# Designing a minibinder for a bacterial acyl-CoA thioester hydrolase

The target was an acyl-CoA thioester hydrolase from Sphingomonas xinjiangensis. Its site comprised an exposed β-strand, adjacent strands and a nearby helix.

Target sequence: MSDASTTTEMLIEVMPRDLNSAGLIDTAAYLRWVQAVVIRHWERFASKAAQDSTLWSAVKHVVSHEAAGRHEDHLVAHTRIKKLKGVRALFITTVTSGEKLLAEIESTWVCLDSSTKLPKALDPEVVRNFL

Starting binder, 87 residues: MDDFDEDLTDEEIDAEIDAEIERAARRGRPRRAIVFIVPDGPRRIVRFAFFRSDGELAVRGRSLADDDDEVDRLLQAALDEWDRAAD

This is the structural model for those sequences.
């Protein structure tokens, strides 16, 4: 569980709303998928108490479009934490179709207290479980 | 307090965009988009920079959003327009 390749995988079904007018997957779809797979990663490793008290807010995304994606592509997202410091986490997410890399997304997230909405550092126990 | 509040300032965001411009130029030409979402009280400041496939900065923008749903709508509209123009 805590090996060097703690990653989370998510199968993606491309929907009509994920496509621009040219029929290609748009950047906004990648950001929605990043949010979904990052939250999946969190929920797999965080206790119920941590999940109930914590919100994740995206504060930065850098999307690199490596190849065009299409409606018929069968996509997989993979995400992992590259860095966790203080209240911030840096996730690296890739979206692939078979062996073809479509996009790479570097995303910075802030942990917030769910009741106050203010930044909150994760408890050391939570950090150990998910790095 | 600054130690407990890690919100990015406009200066820090500008520095990050500048660093990404340099990185994009060195890495060749994948089309890139950078998006920042910064709390502003109950609202969000959305900053973004979109790059052409040749690595040049095409647009740098700033918008206010009233909530997370509006952030999504603003980003979708802006990114869709530039995705189409970049194709």
């Amino acid at each position: 569980m805590s090996d060097a390749s703690t990653t989370t995988e998510m199968l993606i079904e491309v929907m009509p709303r994920d496509l621009n007018s040219a029929g290609l997957i748009d950047t906004a779809a990648y950001l929605r998928w990043v949010q979904a797979v990052v939250i999946r990663h969190w929920e797999r490793f965080a206790s119920k108490a941590a999940q109930d008290s914590t919100l994740w807010s995206a504060v930065k995304h850098v999307v690199s479009h490596e190849a065009a994606g299409r409606h018929e592509d069968h996509l997989v997202a993979h995400t992992r934490i590259k860095k966790l410091k203080g209240v911030r986490a840096l996730f690296i997410t890739t979206v692939t179709s078979g062996e073809k890399l479509l996009a790479e997304i570097e995303s910075t997230w802030v942990c917030l207290d769910s009741s106050t909405k203010l930044p909150k550092a994760l408890d050391p126990e939570v950090v150990r479980n998910f790095l | 307090m600054d130690d407990f509040d890690e919100d990015l300032t406009d200066e820090e965001i500008d520095a990050e965009i500048d660093a990404e411009i340099e990185r994009a130029a060195r890495r060749g030409r994948p089309r890139r988009a950078i998006v920042f979402i910064v709390p502003d009280g109950p609202r969000r400041i959305v900053r973004f920079a979109f790059f052409r496939s040749d690595g040049e900065l095409a647009v740098r923008g700033r918008s206010l959003a009233d909530d997370d749903d509006e952030v999504d709508r603003l980003l979708q509209a802006a990114l869709d327009e530039w995705d189409r123009a970049a194709d």

The binder's first strand paired with target Val59 through His65, while its second helix rested on target Thr27 and Ala28. Nothing was measured: all structures were modelled, and every effect on binding reflects how a prediction scored the interface. Each candidate was built from, and compared with, the best design so far, called the incumbent. Changes always refer to binder residues.

## Arg32Leu

In the pairing strand, binder Arg32 hydrogen-bonded to target Ser64. Substituting leucine brought a large predicted gain, and this candidate became the incumbent. Leu32 packed against Ser64, suggesting that this spot accommodated a shorter side chain better than a long, positive one.

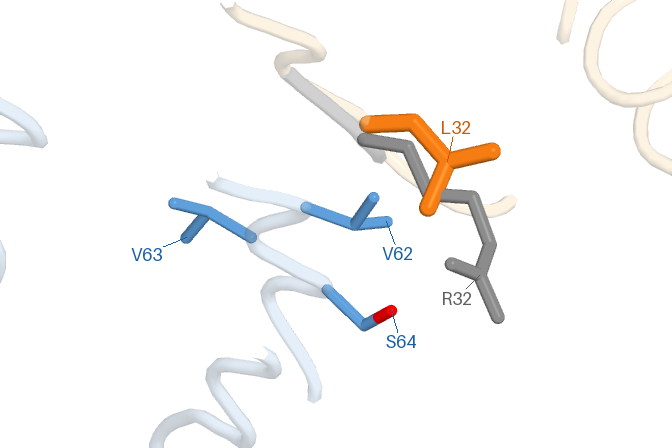
Arg32Leu beside target Val62, Val63 and Ser64, with the old side chain gray, the new one orange and target residues blue. Dashes in these pictures mark polar contacts in a single prediction; the text follows the consensus of the predictions, so the two can differ.

## Val35Ile

Binder Val35 shared a backbone hydrogen bond with target His61. With isoleucine, predicted binding was stronger, and the change was kept. The bond persisted, and binder Trp82 now packed on target His65. Isoleucine may have added useful bulk while preserving the β-branching that suits strands.

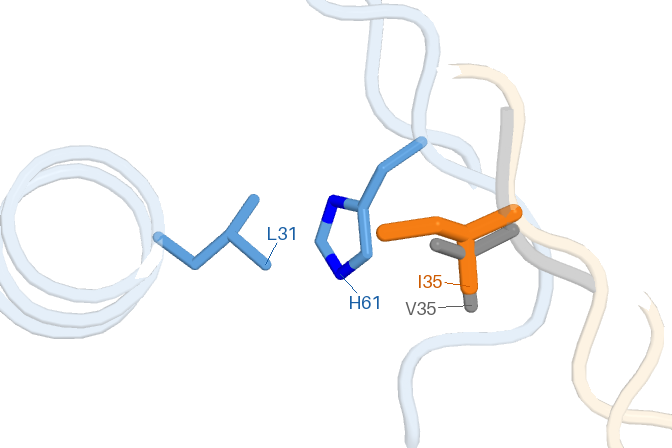
Val35Ile with target Leu31 and His61.

## Ile34Leu

Binder Ile34 lay against target Val62. Leucine left predicted binding about the same, so the incumbent stayed. Leu34 covered the same valine, although binder Glu20 lost contacts, including a salt bridge to target Lys60. Either hydrophobic isomer apparently served.

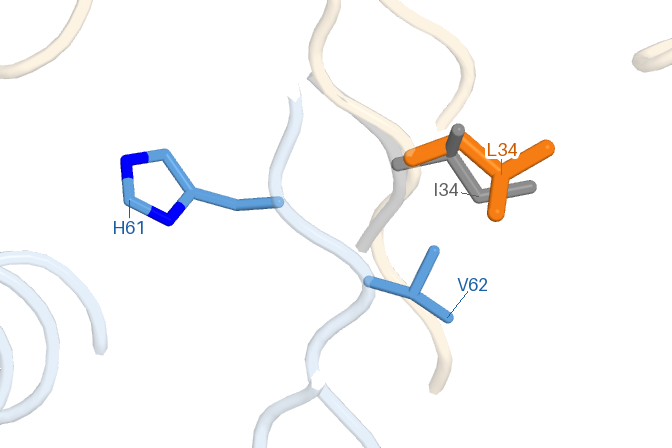
Ile34Leu with target His61 and Val62.

## Phe36Leu

Binder Phe36 rested on target Lys60. The change to leucine was computed to be unfavorable. Leu36 still reached the lysine, but binder Phe4 lost its packing on target Ala89, Leu90 and Thr108. A flat ring probably covers lysine's long hydrocarbon stem better.

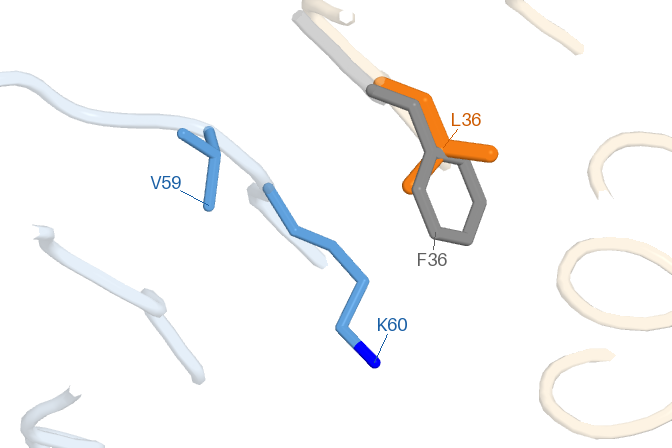
Phe36Leu with target Val59 and Lys60.

## Asp5Lys, Glu6Arg, Ala33Gln and Asp83Phe

In the binder's N-terminal loop, Asp5 hydrogen-bonded to target Val87 and Arg88, and Glu6 to Arg88. Ala33 paired with target Val63, and Asp83 sat near the like-charged target Asp26. Together, the changes produced a large predicted loss. The binder could no longer be placed reliably. Glutamine may have crowded the strand pairing, but no change was isolated.

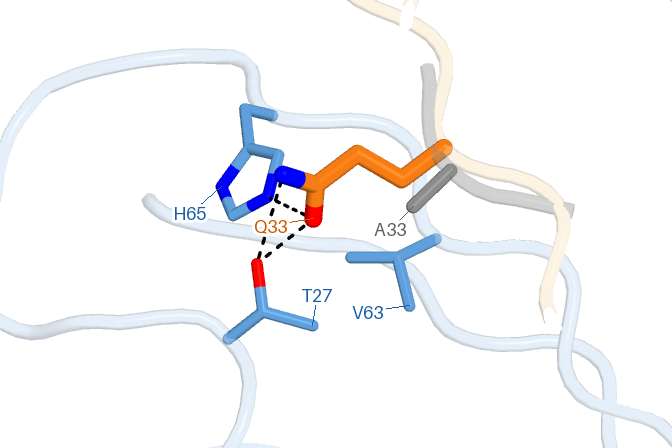
Ala33Gln with target Thr27, Val63 and His65.

## Ile35Leu

Binder Ile35 maintained the backbone bond to target His61. The leucine candidate was inferior by the score. Leu35 kept that bond and packed on target Leu31 and His61, while binder Glu6 lost its bond to target Arg88. Extra packing did not ensure improvement, perhaps because β-branching mattered more.

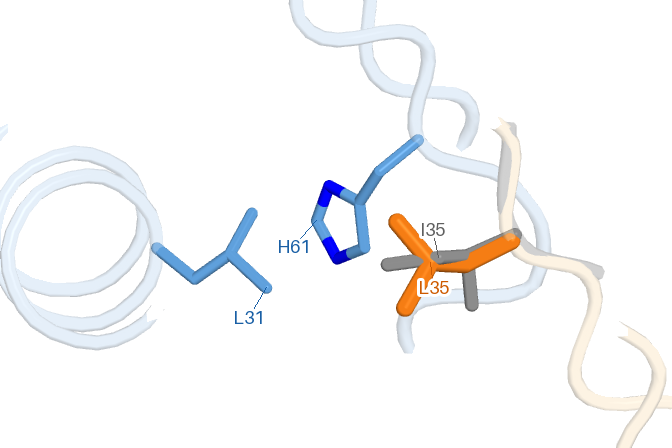
Ile35Leu with target Leu31 and His61.

## Glu6Arg, Ile34Leu and Gln76Asp

Binder Glu6 made a backbone bond to target Arg88, Ile34 packed on target Val62, and Gln76, in the second helix, grazed target Asp26, Ala28 and Arg32. The combination was predicted to stabilize the complex and became the incumbent.

Arg6 and Leu34 preserved their predecessors' contacts, Asp76 only brushed Ala28, and binder Glu20 again lost its contacts. Binder Asp83 gained hydrogen bonds to target Thr27, possibly seating the helix better. Since Ile34Leu alone had been neutral, the other changes probably contributed.

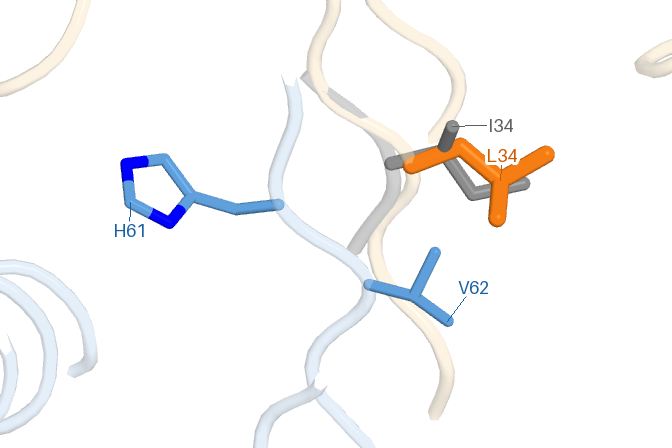
Ile34Leu with target His61 and Val62.

## Asp2Glu, Leu32Val, Leu79Ala and Arg84Tyr

Binder Asp2 formed a salt bridge with target Lys85, Leu32 and Leu79 packed on target Ser64 and Thr27 respectively, and Arg84 skimmed target Ser21. Predicted binding was weaker for this candidate. Glu2 and Tyr84 found no stable partners, and Val32 and Ala79 hardly reached the target. Shortened side chains and the lost salt bridge were both plausible causes.

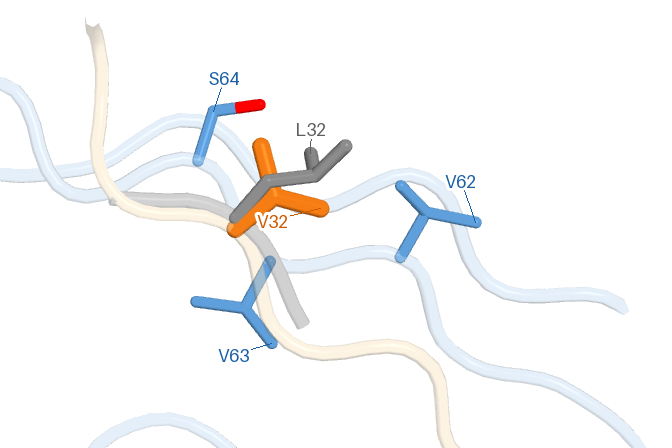
Leu32Val with target Val62, Val63 and Ser64.

## Leu32Glu, Phe36Tyr and Leu75Glu

Binder Leu32 and Phe36 covered target Ser64 and Lys60, whereas Leu75, in the second helix, had no lasting target contact. This set was computed to be strongly unfavorable. Glu32 shifted onto target Val62, Tyr36 stayed on Lys60, and Glu75 lightly touched target Leu31 and His61. A charge near that leucine, or disturbed packing within the binder, may have been costly.

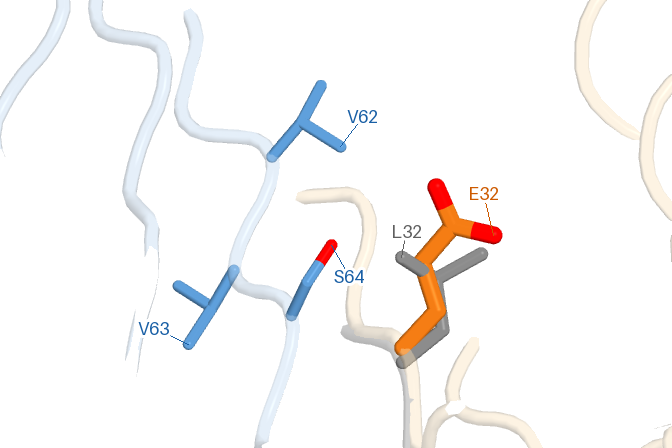
Leu32Glu with target Val62, Val63 and Ser64.

## Asp7Glu, Phe36Leu, Ile37Val and Asp76Ala

Binder Asp7 formed a salt bridge with target Arg88, and Phe36 packed on Lys60. Ile37 paired with target Val59 and packed on it and Ala58, while Asp76 grazed Ala28. A large predicted loss followed. Val37 retained only the backbone bond, Leu36 left Lys60, and Glu7 and Ala76 had no stable contacts. Reduced packing probably contributed, given Phe36Leu's earlier result.

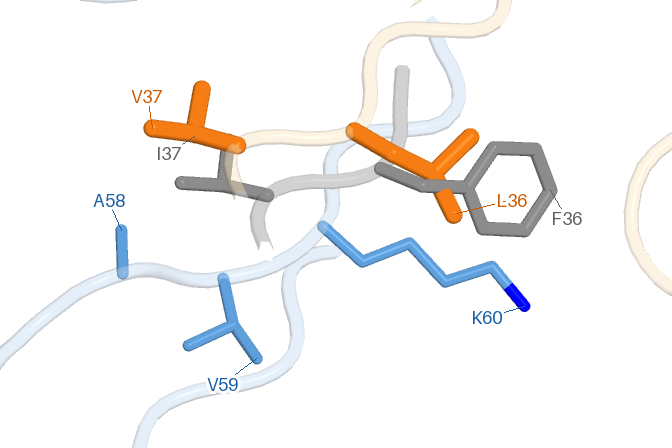
Ile37Val and Phe36Leu with target Ala58, Val59 and Lys60.

## Trp82Leu

From the second helix, binder Trp82 packed on target His65. Leucine was predicted to destabilize the complex greatly. Leu82 made no lasting contact, and binder Asp83 lost its bond to the backbone of target Thr27. The broad indole ring likely spanned a gap that leucine could not.

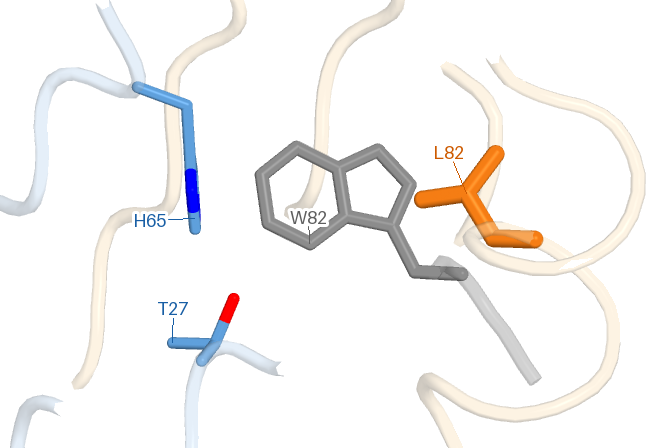
Trp82Leu with target Thr27 and His65.

## Arg31Glu

Binder Arg31 both paired with and packed on target His65. Reversing its charge gave a predicted loss. Glu31 kept both interactions, but binder Asp83 lost its hydrogen bonds to target Thr27. Repulsion from nearby target Glu66 was conceivable, though the contacts did not establish a cause.

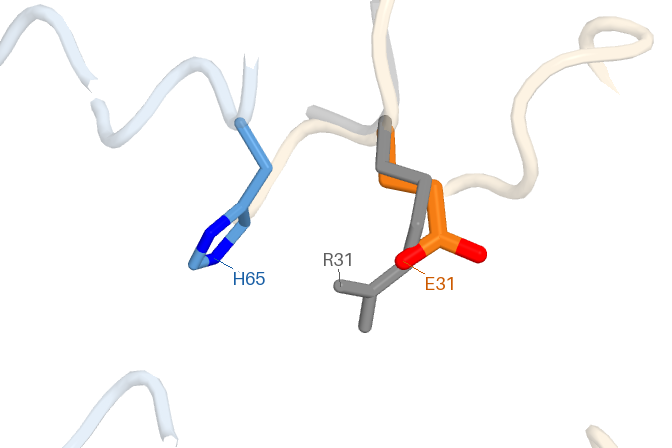
Arg31Glu with target His65.

## Leu32Glu, Phe48Trp and Ala65Val

Binder Leu32 touched target Ser64, while Phe48 and Ala65, in the second and third strands, had no steady target partners. By the score, this candidate was level with the incumbent, which remained. Glu32 again packed on target Val62, and Trp48 and Val65 stayed out of the interface. Glutamate thus appeared tolerable at position 32.

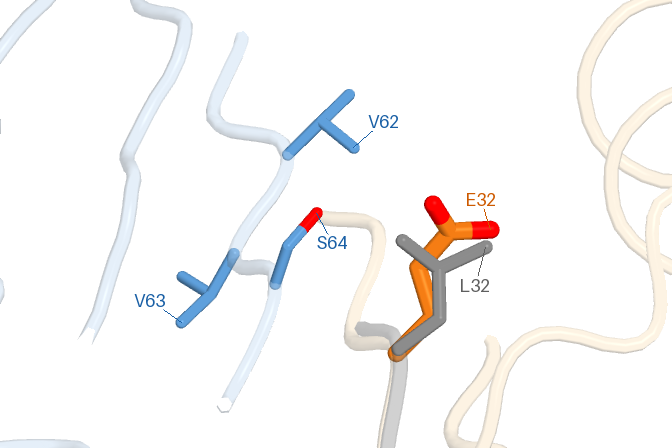
Leu32Glu with target Val62, Val63 and Ser64.

## Phe4Glu, Asp5Lys and Leu79Phe

Binder Phe4 nestled among target Lys83, Lys85, Arg88, Ala89, Leu90 and Thr108. Asp5 brushed the same region, and Leu79 packed on target Thr27. Predicted binding became much weaker. The binder adopted a different pose, with Glu4 and Lys5 disengaged and Phe79 just reaching target Lys60. Losing an aromatic anchor was a likely, but unisolated, cause.

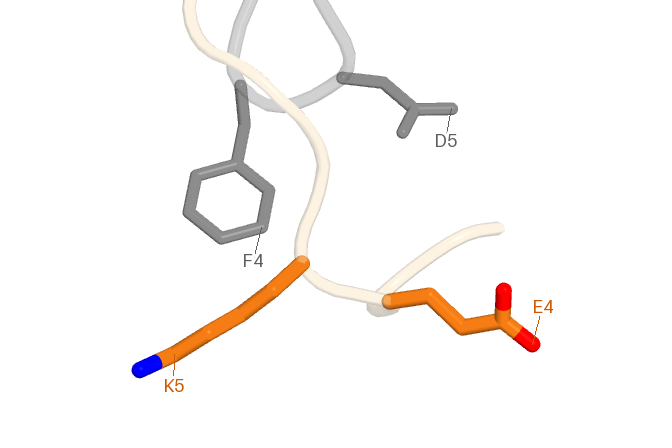
Phe4Glu and Asp5Lys, with the old binder overlaid on the new pose and no target residue near enough to draw.

## Arg26Lys, Leu32Glu, Phe36Tyr and Glu70Ala

The binder's helical residues Arg26 and Glu70 had no lasting target contacts, while Leu32 and Phe36 lay on target Ser64 and Lys60. This candidate was superior by the score and became the incumbent.

Glu32 packed on target Val62, Tyr36 kept a ring on Lys60, and Lys26 and Ala70 remained uninvolved. These contacts did not explain the gain. They did, with the outcome, point to Leu75Glu as the likely liability in the earlier candidate containing Glu32 and Tyr36.

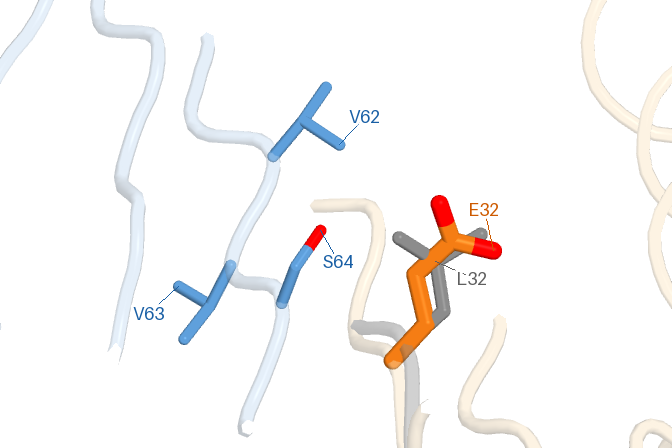
Leu32Glu with target Val62, Val63 and Ser64.

## Asp5Tyr, Arg29Leu, Glu32Arg and Ile35Leu

Binder Asp5 grazed target Lys85 and Arg88, and Arg29, in a loop, formed a salt bridge with target Glu66. Glu32 packed on Val62, and Ile35 paired with and packed on His61. The result was a large predicted loss.

Tyr5 packed on target Val87, Arg88, Val110 and Pro119, but binder Phe4 lost contact with target Lys83 and Lys85. The Glu66 salt bridge vanished, Arg32 returned to Ser64, and Leu35 kept its His61 contacts. Arg32 and Leu35 had each fared poorly before, so several penalties probably combined.

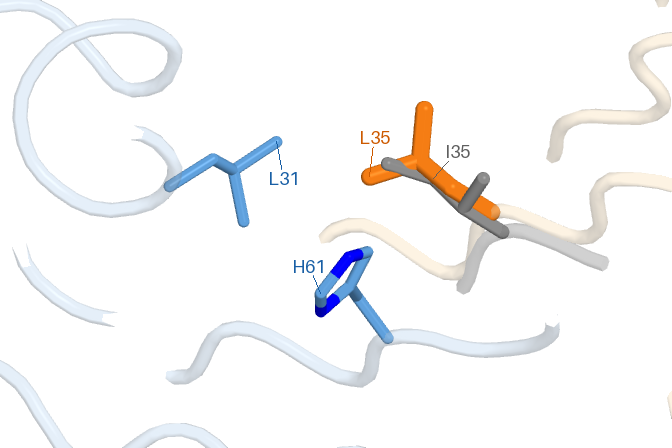
Ile35Leu with target Leu31 and His61.

## The final design

The best design carried Glu6Arg, Arg26Lys, Arg32Glu, Ile34Leu, Val35Ile, Phe36Tyr, Glu70Ala and Gln76Asp. Its interface was modelled with confidence, and its predicted binding was much stronger than the starting design's.

Final sequence: MDDFDRDLTDEEIDAEIDAEIERAAKRGRPREALIYIVPDGPRRIVRFAFFRSDGELAVRGRSLADDDDAVDRLLDAALDEWDRAAD

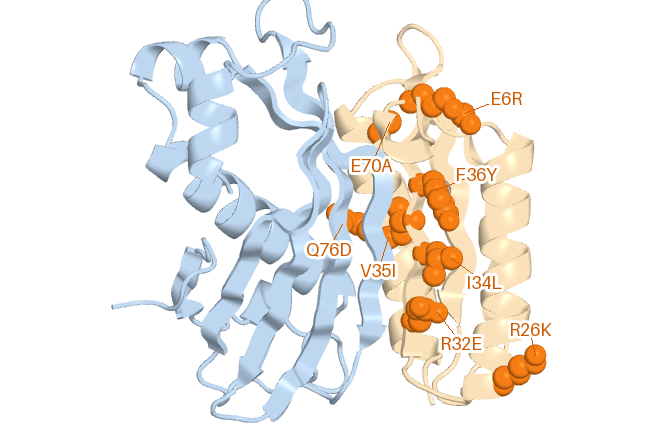
The final complex, with the target pale blue, the binder pale orange and side chains differing from the start shown as orange spheres.

## What this target wants from a binder

The predictions favored a strand whose positions 31, 33, 35 and 37 paired with target His65, Val63, His61 and Val59. Along it, they preferred arginine to glutamate at 31, leucine or glutamate to arginine at 32, and isoleucine to valine or leucine at 35. Position 34 accepted leucine or isoleucine over target Val62, while 36 did best with an aromatic ring over target Lys60.

Beside the strand, the predictions favored binder Trp82 on target His65, with Leu79 and Asp83 against target Thr27. The best model also placed binder Phe4 among target Ala89, Leu90 and Thr108, and binder Asp2, Asp7, Glu16 and Arg29 opposite complementary charges.

The predictions argued against replacing the rings at 36 and 82 with leucine. More tentatively, since the changes came in groups, they discouraged charge at 4 or 75, enlarging Ala33, shrinking Ile37 or Leu79, and giving up the peripheral salt bridges.